Mutating a minibinder against a Brevibacillus carrier domain

The target is a carrier domain-containing protein from Brevibacillus.

Target sequence: MGTTNSADYGLVIKNDLAEIIKSHYGQEVDPASISNDLDIIKQYNLDSIVIMELLVTIEKRFDIQIEDDELSSELVRTIHTVVTYIQSKKR

Starting binder sequence: QLAAIRDFISSESYDDYESEEEFVDHILRRLRRAPLSPKQRRLVRIARIVHNLFYHPPNEEDIIRFLRSLIRLLARLN

Predicted starting complex, target first:
């Protein structure tokens, strides 16, 4: 029984992403349908606005600060990459 | 101050700049100088980096839309 692990982080991020996509594009996305290895940028045609909101949401939810030199397209390309990054900041 | 920058973006002063990146850089510099809260300053920092990383060859409308959205998000962070 872990309170914070990669599976829990992944589901939280998927829920947040689905809500942001609905808010900005009006598109309904089932969070459970988002594979951890899916290229979410291409799949949902995310623009810089949605990515900004996702990053701010992640910082707030996980109480972390993303440094300038850590921001890259690879950071937000997949749910797996985001989760791995968050775990690295929590150590 | 955010309203003044929003109005500047809407004035289409874009023609005064050599490139879209110069225009974006100018707007971000004005935002950096504005009296922003720490959360707002973080959003401006993130916006600069996200723009540089994810923006494909932009046209004027895409740039204006991006900057307007940034101002809207900043106003919500208060």
């Amino acid at each position: 029984m872990g309170t914070t692990n990669s599976a829990d982080y992944g589901l939280v991020i998927k829920n947040d992403l689905a809500e942001i996509i609905k808010s900005h594009y009006g598109q309904e996305v089932d969070p459970a349908s988002i594979s951890n290895d899916l290229d979410i940028i291409k799949q949902y045609n995310l623009d810089s606005i949605v990515i900004m909101e996702l990053l701010v949401t992640i910082e707030k939810r996980f109480d972390i600060q993303i440094e300038d030199d850590e921001l890259s397209s690879e950071l937000v390309r997949t749910i797996h990459t985001v989760v791995t990054y968050i775990q690295s900041k929590k150590r | 101050q955010l309203a003044a920058i929003r109005d500047f973006i809407s004035s289409e002063s874009y023609d005064d700049y050599e490139s879209e990146e110069e225009f974006v850089d100018h707007i971000l510099r004005r935002l950096r100088r504005a009296p922003l809260s720490p959360k707002q300053r973080r959003l401006v920092r993130i916006a600069r980096i996200v723009h540089n990383l994810f923006y494909h060859p932009p046209n004027e409308e895409d740039i204006i839309r991006f900057l307007r959205s940034l101002i809207r998000l900043l106003a919500r962070l208060n």

All structures and mutation effects described here were predicted by computation and judged at the binding interface, not measured.

The first variant, Q1S + V50I, was predicted to be beneficial. The starting binder had no reliable placement on the target, whereas this one settled with Ile50, in its third helix, against target Ser48 and Leu55. Ser1, at the binder's tip, made no lasting contact. Isoleucine's extra carbon may have helped it reach a nonpolar patch, though the mutations were not tested separately. This variant became the reference, the design to beat.

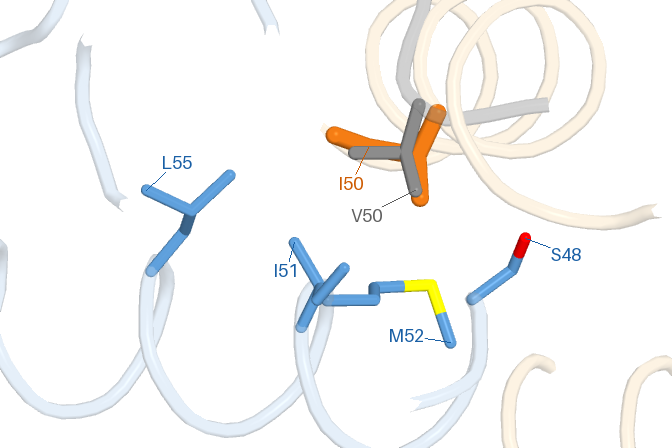
V50I with the old side chain in gray, the new one in orange, and target Ser48, Ile51, Met52 and Leu55 in blue. These views use one predicted model apiece and draw its polar contacts as dashes; only those that persist from model to model count as bonds in the text.

D62Q, in the binder's fourth helix, gave a predicted loss. Asp62 had only grazed target Ile49, yet with the longer, uncharged glutamine the model could not place the binder reliably. So faint a contact does not explain the result.

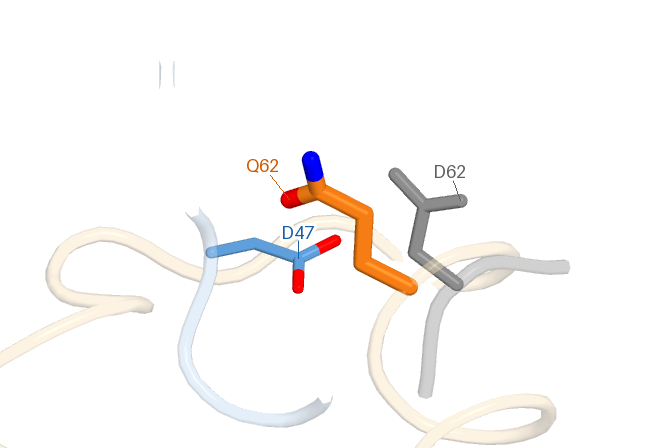
D62Q overlaid on the reference pose, with target Asp47.

A47G + F54Y, both in the third helix, was predicted to be damaging. Binder Ala47 had brushed target Met52, while Phe54 had rested against target Ser48, Ile51, Ser72 and Ser73. The variant had no dependable binding pose. Glycine can weaken a helix, and tyrosine adds a hydroxyl that is costly to bury, so either could have been responsible.

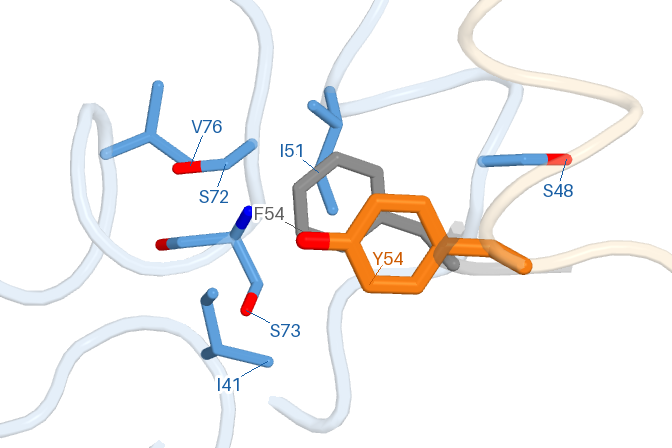
F54Y with target Ile41, Ser48, Ile51, Ser72, Ser73 and Val76.

Predicted affinity was lower with L70Q. Leu70, in the binder's fourth helix, had lain against target Met52, and with glutamine the docking became uncertain. A polar amide is probably a poor substitute for leucine beside methionine's greasy side chain.

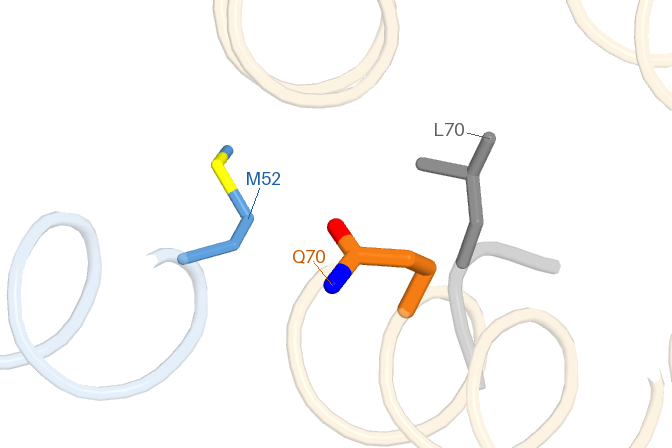
L70Q with target Met52.

F66H, one turn earlier in that helix, was predicted to be deleterious. Binder Phe66 had covered target Ile49 and Met52, but the histidine variant found no convincing pose. Histidine keeps a flat ring, yet it is smaller and more polar, which likely suits these hydrophobic partners less well.

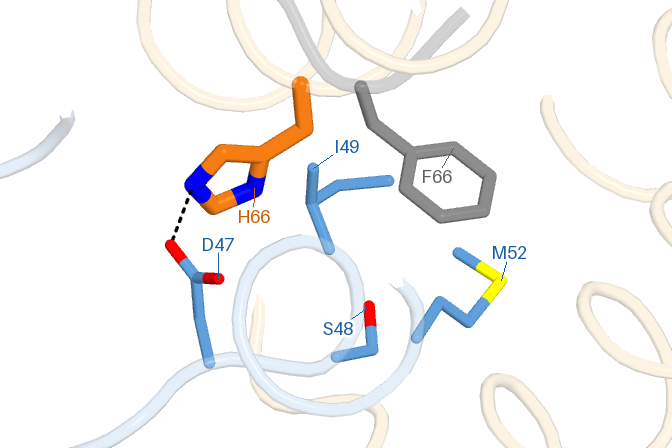
F66H with target Asp47, Ser48, Ile49 and Met52.

I50P made the design less likely to bind, by the model. Binder Ile50 had met target Ser48 and Leu55, and with proline the placement was no longer trustworthy. Proline cannot donate a backbone hydrogen bond, so it may have distorted the third helix as well as shortening the side chain.

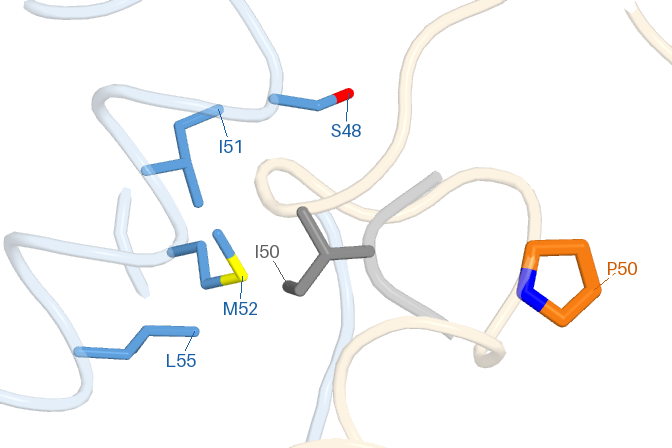
I50P overlaid on the reference pose, with target Ser48, Ile51, Met52 and Leu55.

E21Q + I49G produced a predicted loss. Glu21, in the binder's second helix, had no regular partner on the target, whereas Ile49 of the third helix had leaned on target Asp68 and Leu71. The variant could not be docked with confidence. Glycine, which removes that packing and loosens helices, is the likelier cause, though it was not tried alone.

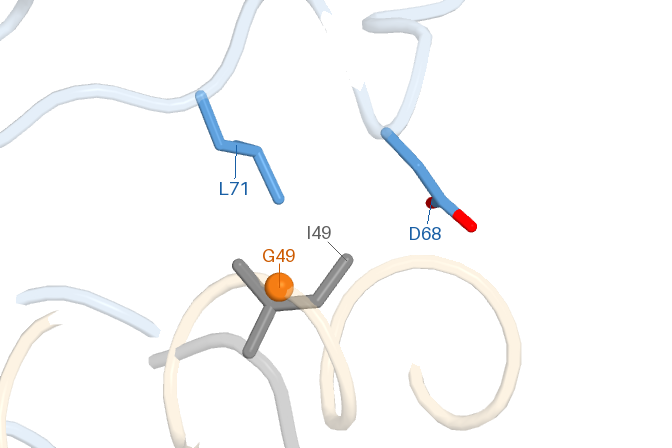
I49G with target Asp68 and Leu71.

I50V + Y55S was predicted to be neutral. Binder Val50 touched target Ser48, Ile51 and Met52, where isoleucine had touched Ser48 and Leu55. In the loop after the third helix, Tyr55 had rested on target Ser48, while Ser55 made no persistent contact. Position 50 thus seemed able to take either branched hydrophobic residue, at least alongside Ser55. The reference stayed unchanged.

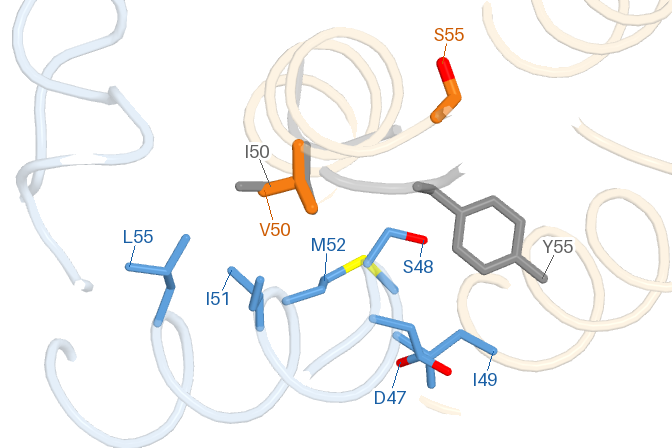
I50V + Y55S with target Asp47, Ser48, Ile49, Ile51, Met52 and Leu55.

I46L, in the third helix, brought a large predicted gain. Both the old and new side chains packed against target Leu71, and the contact changes lay nearby: binder Ile50 now also reached target Met52 and Leu71, while binder Arg45 stopped packing against target Asp68. Leucine branches farther from the backbone and favors helices more than isoleucine, so it may have let this helix seat more closely on the hydrophobic surface. This variant became the reference.

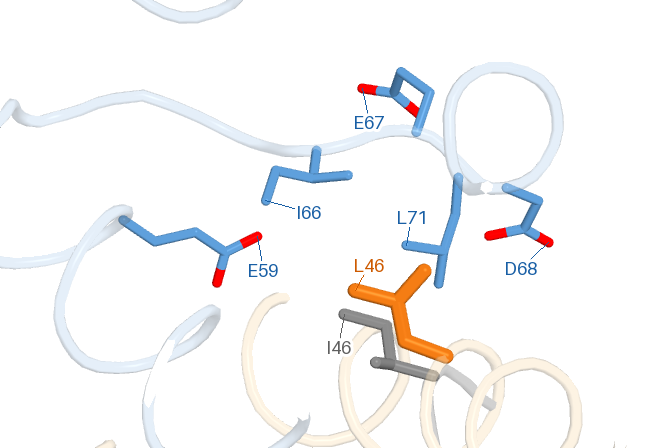
I46L with target Glu59, Ile66, Glu67, Asp68 and Leu71.

L43I + F66L was predicted to be strongly deleterious. Leu43 of the binder's third helix had contacted target Val56, and Phe66 of the fourth had spanned target Ser48, Ile49 and Met52. No reliable pose remained. Both replacements were hydrophobic, suggesting that shape or size mattered too. As with F66H, losing the phenyl ring may have hurt, but L43I could share the blame.

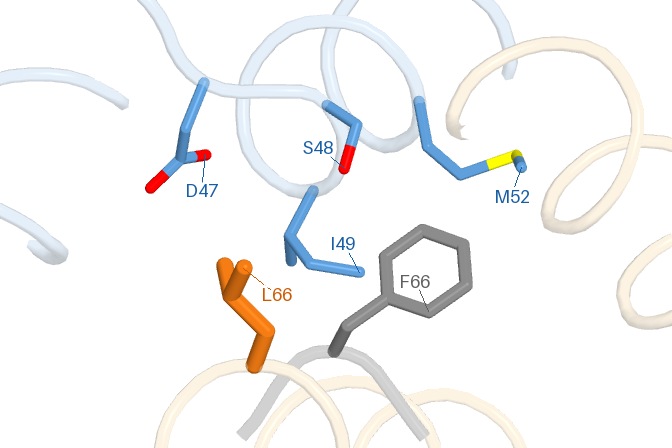
F66L with target Asp47, Ser48, Ile49 and Met52.

With L46M + I63A, predicted affinity fell. Binder Met46 kept the contact with target Leu71 and added Leu55, and binder Phe54 traded target Val76 for Ile41. However, binder Leu43 lost target Val56, and binder Ile50 lost target Leu71. The longer methionine may have nudged the third helix out of place. Position 63, in the fourth helix, had no stable target contact either way, but alanine there might have weakened the binder's own packing.

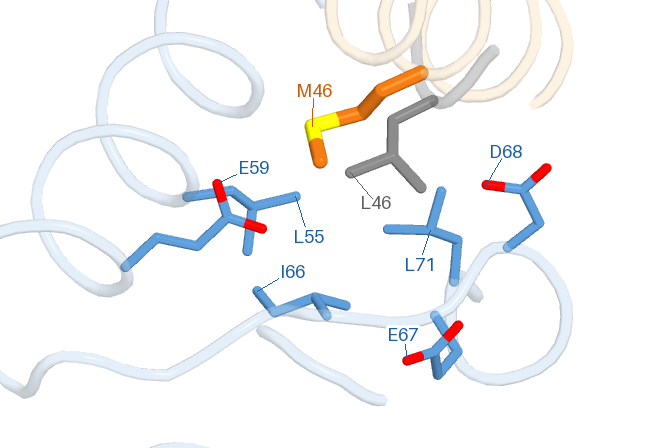
L46M with target Leu55, Glu59, Ile66, Glu67, Asp68 and Leu71.

K39H + D62I led to a large predicted loss. Binder Lys39, early in the third helix, had skimmed target Gln65, and Asp62 had skimmed target Ile49; neither replacement held a contact. Binder Arg42 left target Gln65 for a salt bridge with Asp68, and binder Leu43 gained target Met52, but binder Ile50 and Phe54 lost target Leu71 and Val76, respectively. The interface apparently shifted for the worse. Aspartate near the start of a helix can stabilize it, which might account for both this result and D62Q.

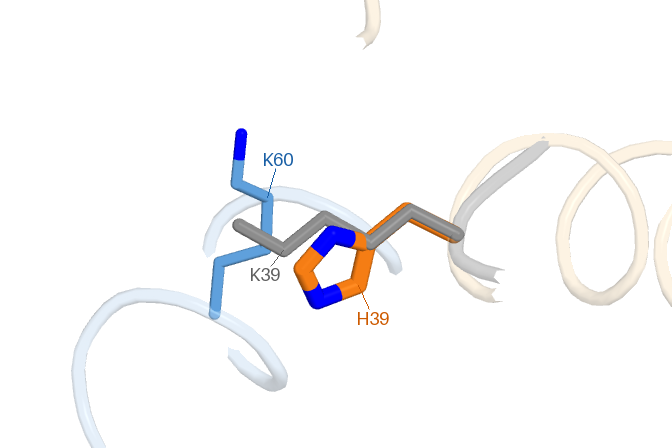
K39H with the reference binder overlaid on the new pose, beside target Lys60.

Y55S + S69T was predicted to be advantageous. Binder Tyr55 had no consistent contact in the current reference, whereas Ser55 formed a hydrogen bond with target Ser48. In the fourth helix, Ser69 had only glanced off target His24, Ile49 and Met52, while Thr69 packed against the latter two, plausibly through its added methyl group. Either mutation may have contributed, and Ser55 had made no such bond when paired with I50V. Both were carried into the new reference.

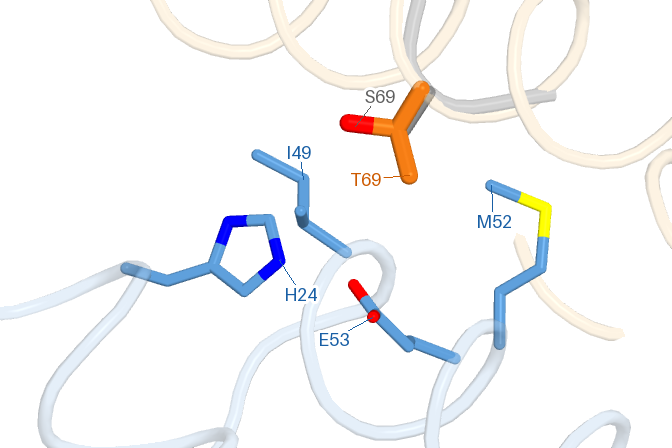
S69T with target His24, Ile49, Met52 and Glu53.

The model rated I27L + K39E less likely to bind. Neither position 27, in the binder's second helix, nor position 39 held a target contact before or after, so the contacts offer no explanation. Reversing a positive charge may have been unfavorable near this acidic target, or leucine may have altered the binder's core.

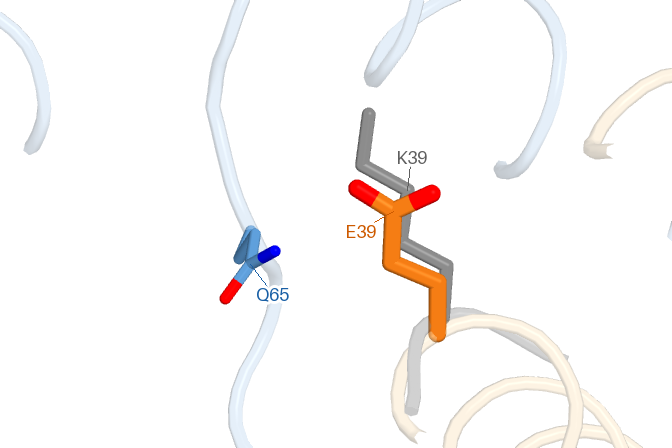
K39E with target Gln65.

N52S + I71V, in the third and fourth helices, was predicted to be damaging. Neither binder position engaged the target steadily with either side chain. Binder Leu46 picked up a contact with target Leu71 that the current reference lacked, so the cause is unclear; the smaller residues may have supported the fold less well.

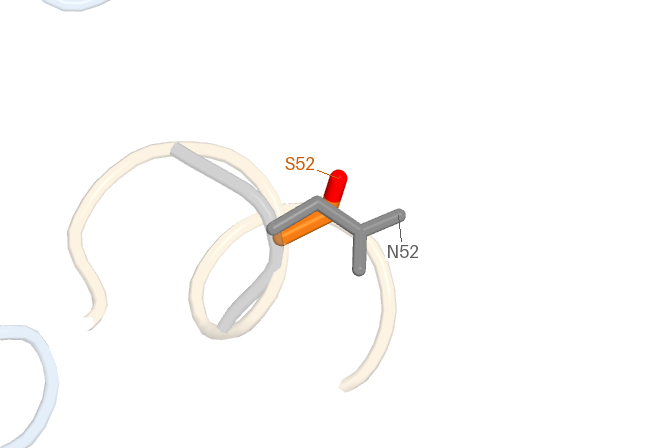
N52S, with no target residue close enough to be drawn.

P57F + R76A resulted in a predicted loss. Pro57, in the loop before the binder's fourth helix, had no firm contact, and Phe57 only brushed target Ser48. Near that helix's end, binder Arg76 had sat close to the like charge of target Lys60, while Ala76 made no contact. Any relief from repulsion was not enough to offset the pair's cost.

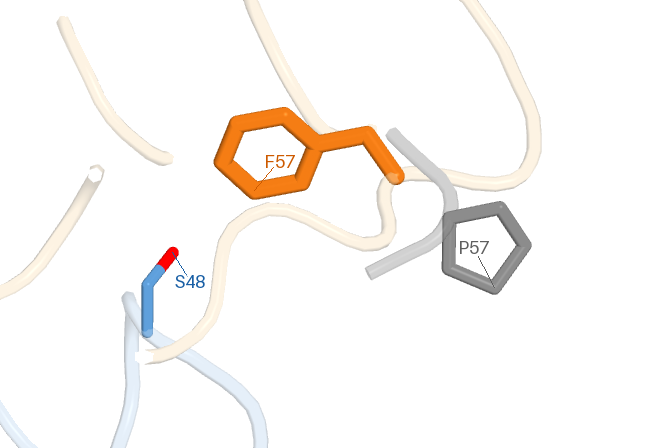
P57F with the reference binder overlaid on the new pose, beside target Ser48.

P57F alone was also predicted to be deleterious. Unlike proline, binder Phe57 packed against target Ile49, and binder Leu46 gained target Leu71, so added contacts did not guarantee improvement. Proline's rigidity may have held the loop in a useful shape. That could explain the preceding loss too, leaving the effect of R76A unresolved.

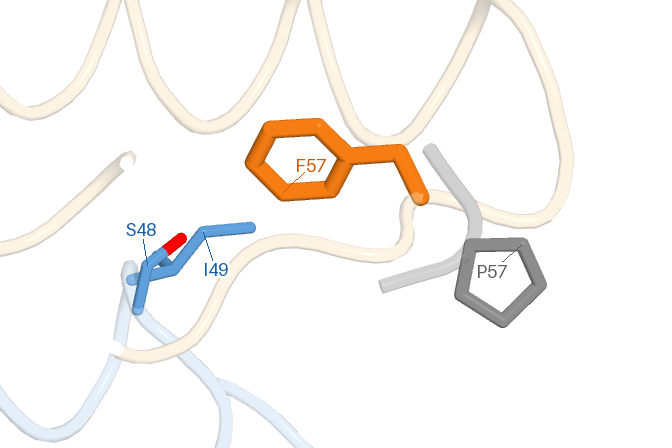
P57F with the reference binder overlaid on the new pose, beside target Ser48 and Ile49.

The best design carried Q1S + I46L + V50I + Y55S + S69T. It had a confidently modelled interface and was predicted to be far more likely to bind than the start.

Final binder sequence: SLAAIRDFISSESYDDYESEEEFVDHILRRLRRAPLSPKQRRLVRLARIIHNLFSHPPNEEDIIRFLRTLIRLLARLN

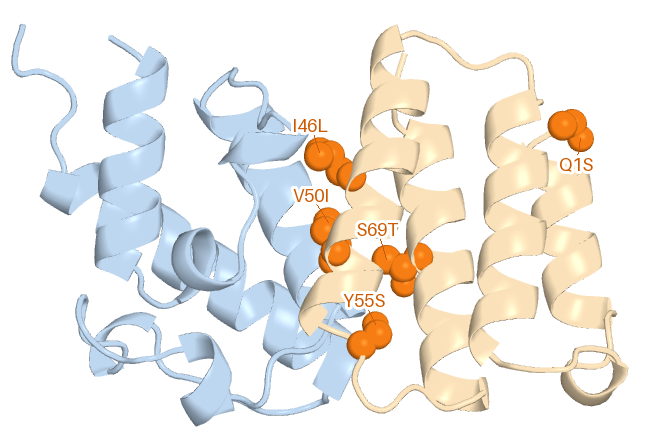
The final complex, with the target in pale blue, the binder in pale orange and the mutated side chains as orange spheres.

For this target, the predictions favor two binder helices with closely fitted hydrophobic faces. On the third helix, Leu43 covered target Val56, Ile50 reached Ser48, Ile51, Met52, Leu55 and Leu71, and Phe54 met Ser48, Ile51, Ser73 and Val76. Binder Leu46, Ile49 and Leu53 lined the target loop from Asp68 to Ser72, with leucine clearly preferred to isoleucine at 46. On the fourth helix, Phe66, Thr69, Leu70 and Leu73 surrounded target Met52, the first two also touching Ile49.

Around that core, the predictions favor complementary polar groups. Binder Arg42, Arg45 and Arg72 formed salt bridges with target Glu59, Asp68 and Glu53, respectively, although these arginines were never mutated, and binder Ser55 hydrogen-bonded to target Ser48. The predictions argue against polar replacements at binder positions 66 and 70, against proline or glycine in the third helix, and against replacing Pro57 or Asp62 merely because they make little contact with the target.